# Nanobody substitutions against a phosphodiester glycosidase domain-containing protein

Target sequence: MAVRVSLTGTLIFLLLAHSASAAWSVSSSETEKSSAAGAEHRHILLAETANSDEATLDLALFSTKSAIVRVTDNPTGNEDLASMMRRRRGVAGVNGGYFDPQNAPVGLLISDGKLIAPFRKARLLSGVLVTTKGRLELLRAAEYSSRKTATAALQCGPFLVDGSAAVSGLNNTRPARRTFVLTTGSDRAAIGFCSPVTLAQLGEILATVRLTPELKVQRALNLDGGSSSAFWFAGERGVFSIPEQKTVRDFVAIVPK

Starting nanobody (VHH) sequence: QVQLVETGGGLVQPGGSLRLSCTASGFNSNDYTSHWVRQAPGKGLEWLSGIFEDFGLTFYADSVKGRFTISRDNAKNTLYLQMNSLQPDDTAVYFCAKSPDYGSRGGFDYWGQGTQVTVSS

In silico complex, binder last:
Amino acid sequence: MAVRVSLTGTLIFLLLAHSASAAWSVSSSETEKSSAAGAEHRHILLAETANSDEATLDLALFSTKSAIVRVTDNPTGNEDLASMMRRRRGVAGVNGGYFDPQNAPVGLLISDGKLIAPFRKARLLSGVLVTTKGRLELLRAAEYSSRKTATAALQCGPFLVDGSAAVSGLNNTRPARRTFVLTTGSDRAAIGFCSPVTLAQLGEILATVRLTPELKVQRALNLDGGSSSAFWFAGERGVFSIPEQKTVRDFVAIVPK
Amino acid sequence: QVQLVETGGGLVQPGGSLRLSCTASGFNSNDYTSHWVRQAPGKGLEWLSGIFEDFGLTFYADSVKGRFTISRDNAKNTLYLQMNSLQPDDTAVYFCAKSPDYGSRGGFDYWGQGTQVTVSS
Repeated sequence: MAVRVSLTGTLIFLLLAHSASAAWSVSSSETEKSSAAGAEHRHILLAETANSDEATLDLALFSTKSAIVRVTDNPTGNEDLASMMRRRRGVAGVNGGYFDPQNAPVGLLISDGKLIAPFRKARLLSGVLVTTKGRLELLRAAEYSSRKTATAALQCGPFLVDGSAAVSGLNNTRPARRTFVLTTGSDRAAIGFCSPVTLAQLGEILATVRLTPELKVQRALNLDGGSSSAFWFAGERGVFSIPEQKTVRDFVAIVPK
Repeated sequence: QVQLVETGGGLVQPGGSLRLSCTASGFNSNDYTSHWVRQAPGKGLEWLSGIFEDFGLTFYADSVKGRFTISRDNAKNTLYLQMNSLQPDDTAVYFCAKSPDYGSRGGFDYWGQGTQVTVSS
């Protein structure tokens, strides 16, 4: 007589094991490949175990071996993210950095190898996204050198995660829609959007929650948020889009090599 | 309840100076960017200057750069605009404004009632 063992209890047990290691945990995750090669969308629901706060997080995961990060200028302010992504034939995109009411960039901006705005020293502008010959880096502002050859660069902040730990002293009083970029110790990286959370909450989520099995965040940089936050992904089942609520000065796009 | 109140307007001769103040109440102003905007008679709104969360990160429109200086006193929750070398075309209603977004282009969420500045001999 053969004994049958149920597998349903094992799956439940594995899900509970992930939630035991952080104040935030993944309550659900959906995955979609890009229609063009090179990216994967993760739509993630998060819950904070102590107080039932909720957030949604959207990642576009990619490999720097198969995709290029571009920074696309919007100097007239006449494009939204969706139209820029269609024009550039990108697979994923988000809004970019800070700008003033005259649409001037705040901090370093390099687009298509052209310097548009200089590096600035400011507490808020604590990091730089930079691409050199297809290599992507997130640098602390103090690590950035003006002699570095770059095809794209974007100064923003605050830095959220460094050395796989959340940066200390992040604001914890103002929830807002958030846009960010992250890197790992490998060729894997992501751009992302999060529903309203504080910067401190975002840093904690990115540093401590296993958002995907393959992703261990080493560094993460905050981009412009709130009404500027946007996310666009060209999925196999169609476009997934979270539009900005105001026009923005620049965008970060993931384009196949 | 959020309020912004401008003071310090008035009549001044060409070449003169004036300092405007904007006192904020009902919110933590460190969570907002702060700006000065003016409206001359028969004209649209003109952004003049902004200050982000850090005193070291200030911005000016070309029309006022070198003549106007934005500053904050965080303890008093007060924004200032020092205006020097005033000319007749600086005559306007001056507003302070705040946005919860860093560097937002799409406008401002909070406005004062404005203070009149008249530059005339």

The target was a phosphodiester glycosidase domain-containing protein from Verrucomicrobiota, or possibly one domain of it. The site consisted mostly of target loops, with nonpolar surface at Tyr98, Phe99, Pro101, Val106, Leu124 and Leu125 and positive charge at Arg120, Arg174 and Lys246. Residues are numbered sequentially along each chain, without an antibody numbering scheme.

All structures and binding effects here were model predictions, and experiments might show otherwise. Each design was made from the best so far, called the working design, and compared with it.

## Design 1: S104I

Binder Ser104, in CDR3, hydrogen-bonded to target Lys246. S104I was flagged as probably leaving predicted affinity unchanged, and the starting nanobody remained the working design.

Ile104 packed against target Asp100 and Pro101 instead, and the backbone of binder Gly103 gained a hydrogen bond to target Asp224. Binder His35 and Arg105 lost contact with target Pro101 and Asn103, respectively. The gains and losses may have cancelled.

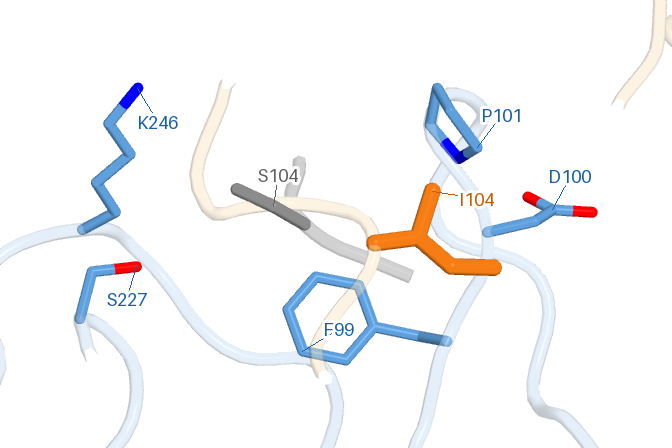
S104I near target Asp100, Pro101 and Lys246, with the old side chain gray, the new one orange and target residues blue. Here and below, any dashes link polar atoms that lie close in one sampled model; some don't hold up in repeat predictions, and the text doesn't count them.

## Design 2: D31Y/D54R/R105Y

In the binder, CDR1 Asp31 lay against target Arg174, CDR2 Asp54 hydrogen-bonded to the backbone of target Arg123, and CDR3 Arg105 rested on target Phe99 and Asn103. The variant behaved as a severely compromised binder in the predictions and was dropped.

It could not be placed reliably on the target. Removing two acidic side chains near target arginines may have been unfavorable, but no substitution was isolated.

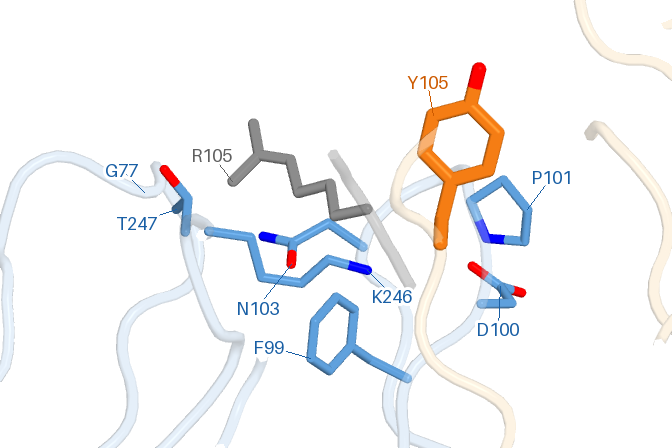
R105Y beside target Phe99, Asn103 and Lys246.

## Design 3: D31M/S104E/R105H

These substitutions replaced binder Asp31, which touched target Arg174, Ser104, which bonded to target Lys246, and Arg105, which met target Phe99 and Asn103. Relative to the working design, predicted affinity was lowered, and the set was discarded.

The binding geometry was uncertain, so contacts could not explain the loss.

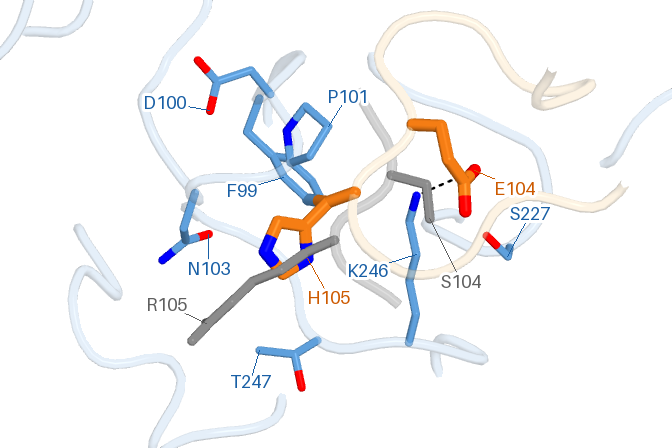
R105H and S104E near target Phe99, Asn103 and Lys246.

## Design 4: P100Q/Y102L/R105K

In CDR3, the Pro100 backbone hydrogen-bonded to target Arg174, Tyr102 packed against target Tyr98 and Leu124, and Arg105 against target Phe99 and Asn103. The prediction flagged little apparent change in affinity, and the set was not kept.

Gln100 retained the backbone bond and added packing against target Arg174, while Leu102 met target Phe99. Lys105 found no steady partner, and binder His35 lost target Pro101. The new packing may have offset what was given up.

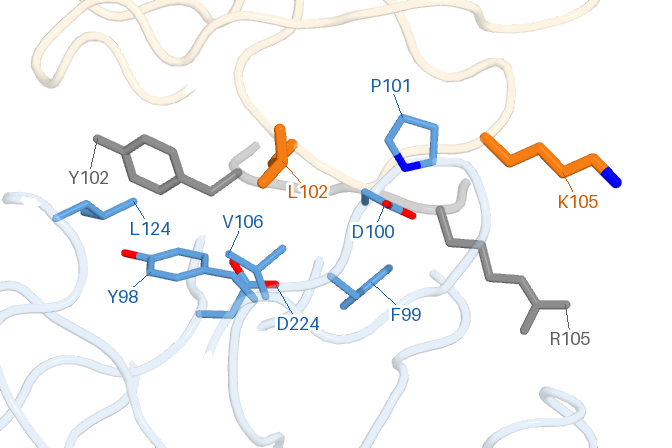
R105K and Y102L with target Tyr98, Phe99 and Leu124.

## Design 5: D54S

Binder Asp54, in CDR2, formed a hydrogen bond with the backbone of target Arg123. Variant D54S was modelled as a weaker binder and was set aside.

No dependable complex emerged. This single substitution pointed to a role for the aspartate itself, perhaps because serine lacks both its reach and the negative charge that suits a basic site.

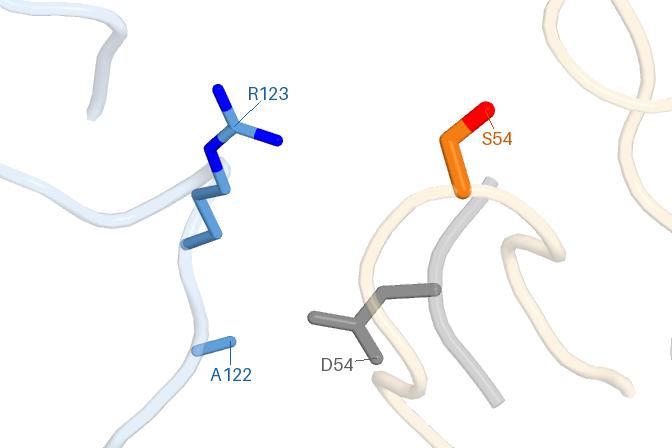
D54S next to target Ala122 and Arg123.

## Design 6: F108R

Binder Phe108, in CDR3, only grazed target Pro101. With F108R, computed affinity fell below that of the working design, so phenylalanine stayed.

The variant had no well-defined placement, and so light a contact hardly explained the loss. The aromatic ring may have supported CDR3 in a way that a charged side chain could not.

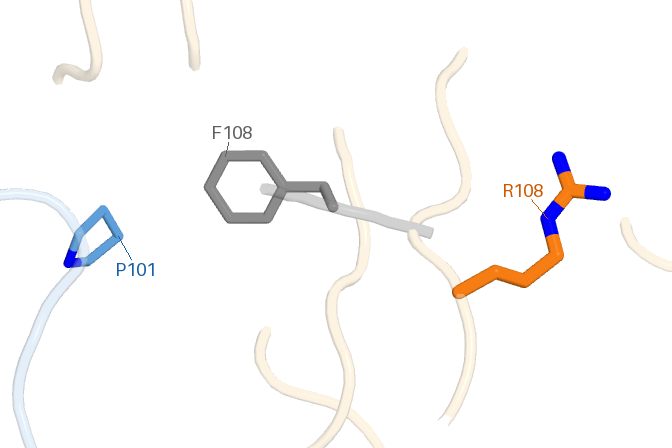
F108R near target Pro101, with the variant superimposed on the earlier design's pose.

## Design 7: L57Y/D101Y/G103W

CDR2 Leu57 nestled among target Val106, Arg120, Ala122 and Leu125. In CDR3, Asp101 made a salt bridge to target Arg174 and a hydrogen bond to target Ser227, while Gly103 brushed target Phe99 and Asp100. The set was flagged for a predicted affinity loss and dropped.

Its contacts could not be assigned with confidence. Three large aromatic side chains may have crowded the interface, and losing the salt bridge could also have mattered.

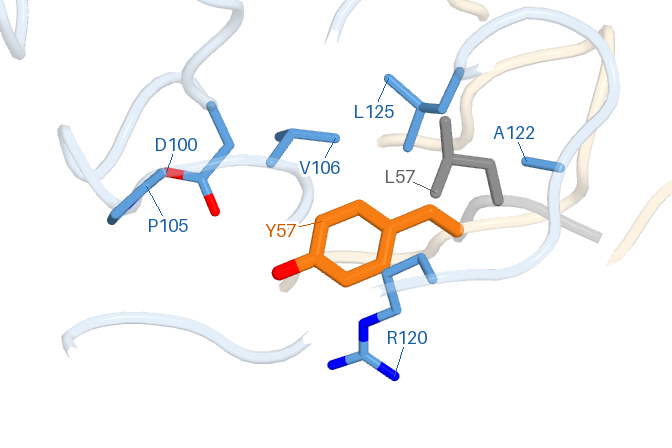
L57Y among target Val106, Arg120, Ala122 and Leu125.

## Design 8: D54G/L57A/P100Y

Binder Asp54 bonded to the target Arg123 backbone, Leu57 covered the patch around target Leu125, and the Pro100 backbone bonded to target Arg174. The variant behaved as a poorer binder in the model and was not kept.

Its position on the target was unresolved. Shortening two CDR2 side chains plausibly removed useful contacts, although their effect could not be separated from that of P100Y.

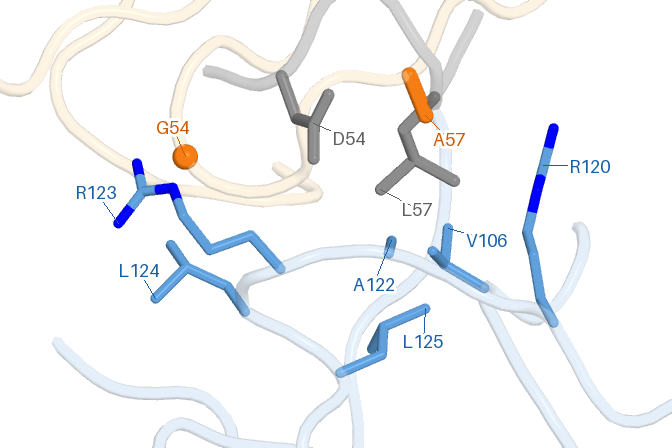
L57A and D54G near target Arg120, Arg123 and Leu125.

## Design 9: D54T/L57N/G107V

Binder Asp54 and Leu57 contacted the target stretch from Arg120 to Leu125, and CDR3 Gly107 lightly touched target Lys246. Against the working design, predicted affinity was sharply lowered, and the set was discarded.

No reliable binding mode was found. Possible causes included the lost negative charge, a polar amide facing nonpolar surface, and reduced flexibility in CDR3.

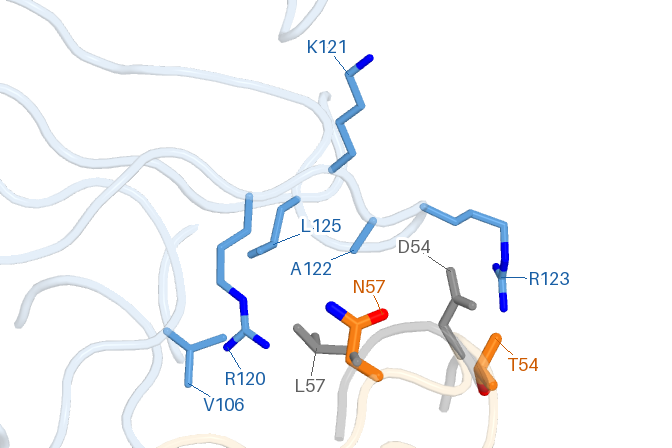
L57N and D54T near target Arg120, Arg123 and Leu125, with the variant superimposed on the earlier design's pose.

## Design 10: P100Y/Y102P/G103S

In CDR3, Pro100 bonded through its backbone to target Arg174, Tyr102 lay against target Tyr98 and Leu124, and Gly103 skimmed target Phe99 and Asp100. The set was flagged for a large predicted affinity gain and became the working design.

Tyr100 kept the backbone bond and also packed against target Arg174, while Pro102 retained contact with target Tyr98. Ser103 packed against target Phe99 and hydrogen-bonded to that residue's backbone, to target Asp224 and, through its own backbone, to target Lys246. Binder Leu57 lost target Val106.

A small hydroxyl side chain probably suited these polar partners, and proline may have stiffened the loop. Because the three substitutions came together, none could be credited alone.

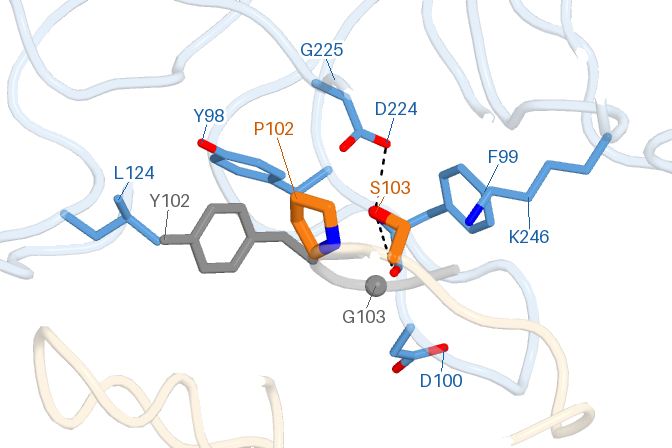
G103S and Y102P with target Tyr98, Phe99, Asp224 and Lys246.

## Design 11: D31Q/S103F/R105H

Binder Asp31 touched target Arg174, and Ser103 bonded to target Phe99, Asp224 and Lys246. Binder Arg105 packed against target Phe99 and Asn103, hydrogen-bonding to the latter and to the target Thr247 backbone. The variant was predicted to be a compromised binder and was dropped.

The nanobody adopted a different pose. Gln31 grazed target Leu124 and Gly169, Phe103 lay on target Asp100, Pro101 and Val106, and His105 hydrogen-bonded to target Phe99, Ser227 and Lys246. These contacts apparently did not make up for the original arrangement, including the serine's bonds.

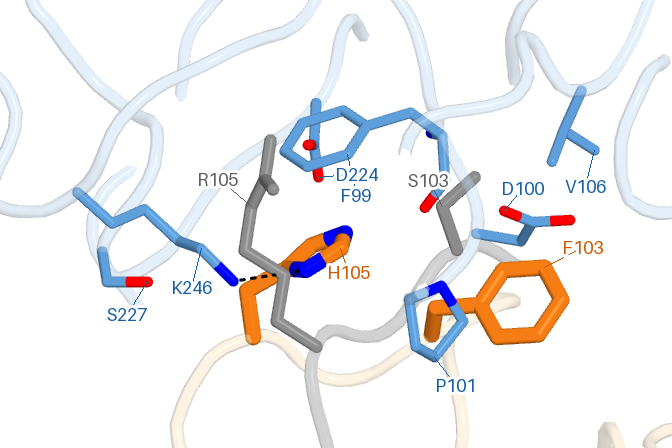
R105H and S103F near target Phe99, Pro101 and Lys246, with the old binder superimposed on the new pose.

## Design 12: Y100Q/S103L/S104W

Binder Tyr100 engaged target Arg174, and Ser103 bonded to target Phe99, Asp224 and Lys246. Binder Ser104 now only brushed target Phe99, Asp100, Pro101 and Lys246. Computed affinity fell far below that of the working design, and the set was rejected.

The model gave no trustworthy placement. Leucine could not reproduce the hydroxyl's hydrogen bonds, and two adjacent bulky side chains may not have fitted.

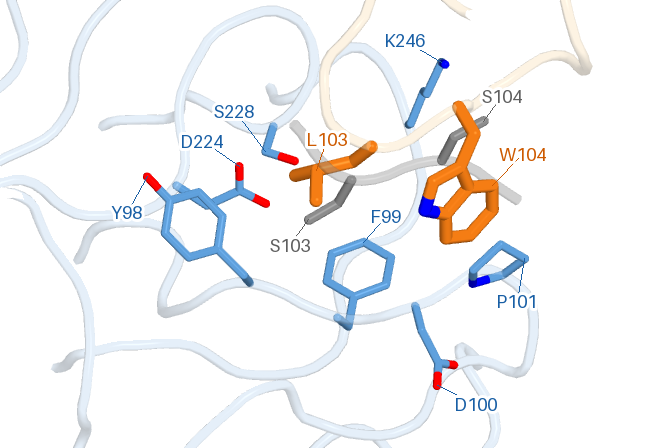
S103L and S104W near target Phe99, Asp224 and Lys246.

## Design 13: D31N

Binder Asp31, in CDR1, rested against target Arg174. D31N was flagged as roughly neutral for predicted affinity and was not carried forward.

Asn31 preserved that packing and added a hydrogen bond to target Asn171. Either the negative charge mattered little here or the new bond compensated for its removal.

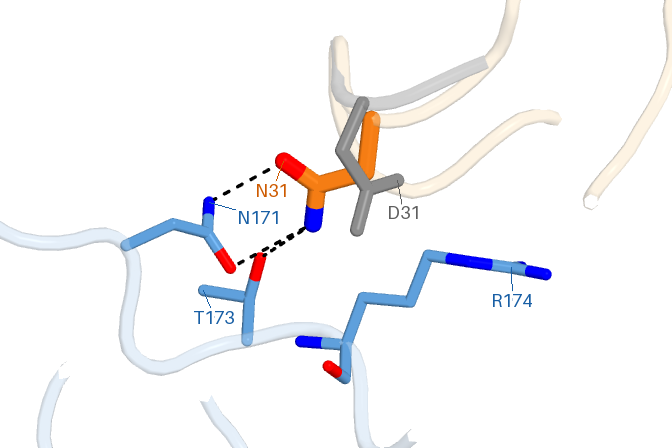
D31N beside target Asn171, Thr173 and Arg174.

## Design 14: S29T

Binder Ser29, in CDR1, made only glancing contact with target Thr173. Variant S29T behaved as an improved binder in the predictions and became the working design.

Thr29 lightly touched target Thr173 and Arg174, and binder Pro102 gained packing against target Gly225. The local contacts explained little, so the branched side chain may have acted indirectly by adjusting how the loops sat.

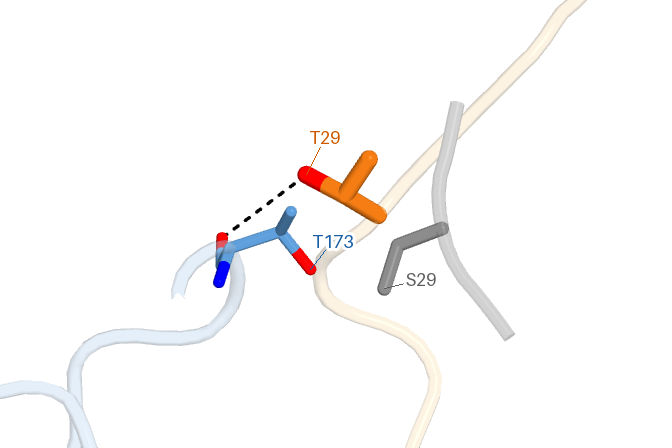
S29T next to target Thr173.

## Design 15: S104H

Binder Ser104, in CDR3, skimmed target Phe99, Asp100, Pro101 and Lys246. Relative to the working design, S104H greatly lowered predicted affinity, and serine was retained.

His104 made the same faint contacts, which left the loss unexplained. Size alone was a doubtful cause, since isoleucine had been tolerated here, although in the original CDR3.

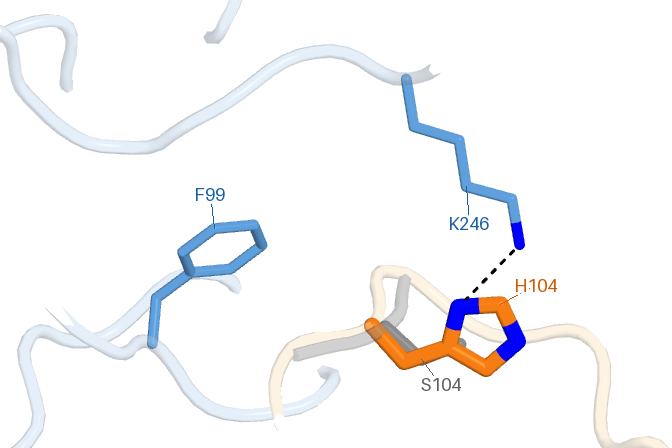
S104H near target Phe99 and Lys246.

## The final design and the target's preferences

The best design overall carried S29T/P100Y/Y102P/G103S. It was predicted to bind far better than the starting nanobody, and its interface was modelled with confidence.

Final sequence: QVQLVETGGGLVQPGGSLRLSCTASGFNTNDYTSHWVRQAPGKGLEWLSGIFEDFGLTFYADSVKGRFTISRDNAKNTLYLQMNSLQPDDTAVYFCAKSYDPSSRGGFDYWGQGTQVTVSS

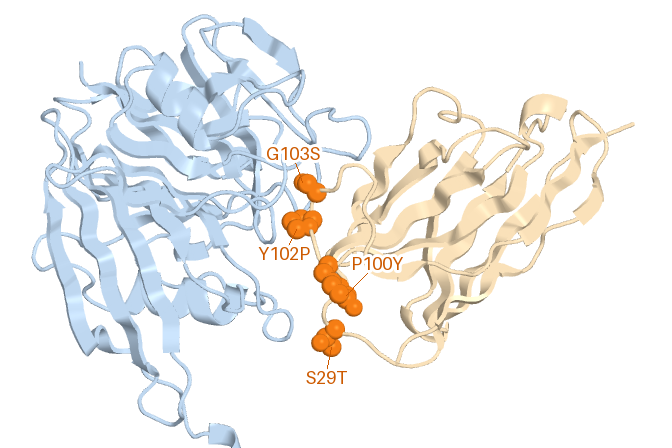
The whole final complex, with the target pale blue, the binder pale orange and side chains that differ from the start as orange spheres.

The predictions favored a CDR3 with Tyr100, Asp101, Pro102 and Ser103 together. In the final complex, acidic Asp101 paired with target Lys246 and hydrogen-bonded to target Ser227. Compact Pro102 packed against target Tyr98 and Gly225, and small, polar Ser103 bonded to target Asp224 and the target Phe99 backbone.

In CDR2, the predictions favored aspartate at position 54, which finally formed a salt bridge with target Arg174. Nonpolar Leu57 lay against target Arg120, Ala122 and Leu125, although it was never substituted alone. Aromatic side chains supplied much of the remaining packing: binder Trp47, Phe59 and Phe108 met target Pro101, while binder Phe52 and Phe55 met target Leu124. In CDR1, threonine was preferred to serine at position 29, and position 31 accepted aspartate or asparagine.

The clearest changes to avoid for predicted affinity were D54S, F108R and S104H, each unfavorable alone. Every design that replaced binder Asp54 or Leu57, or put a bulky side chain at binder position 103, also fared worse, though most of that evidence came from combined substitutions.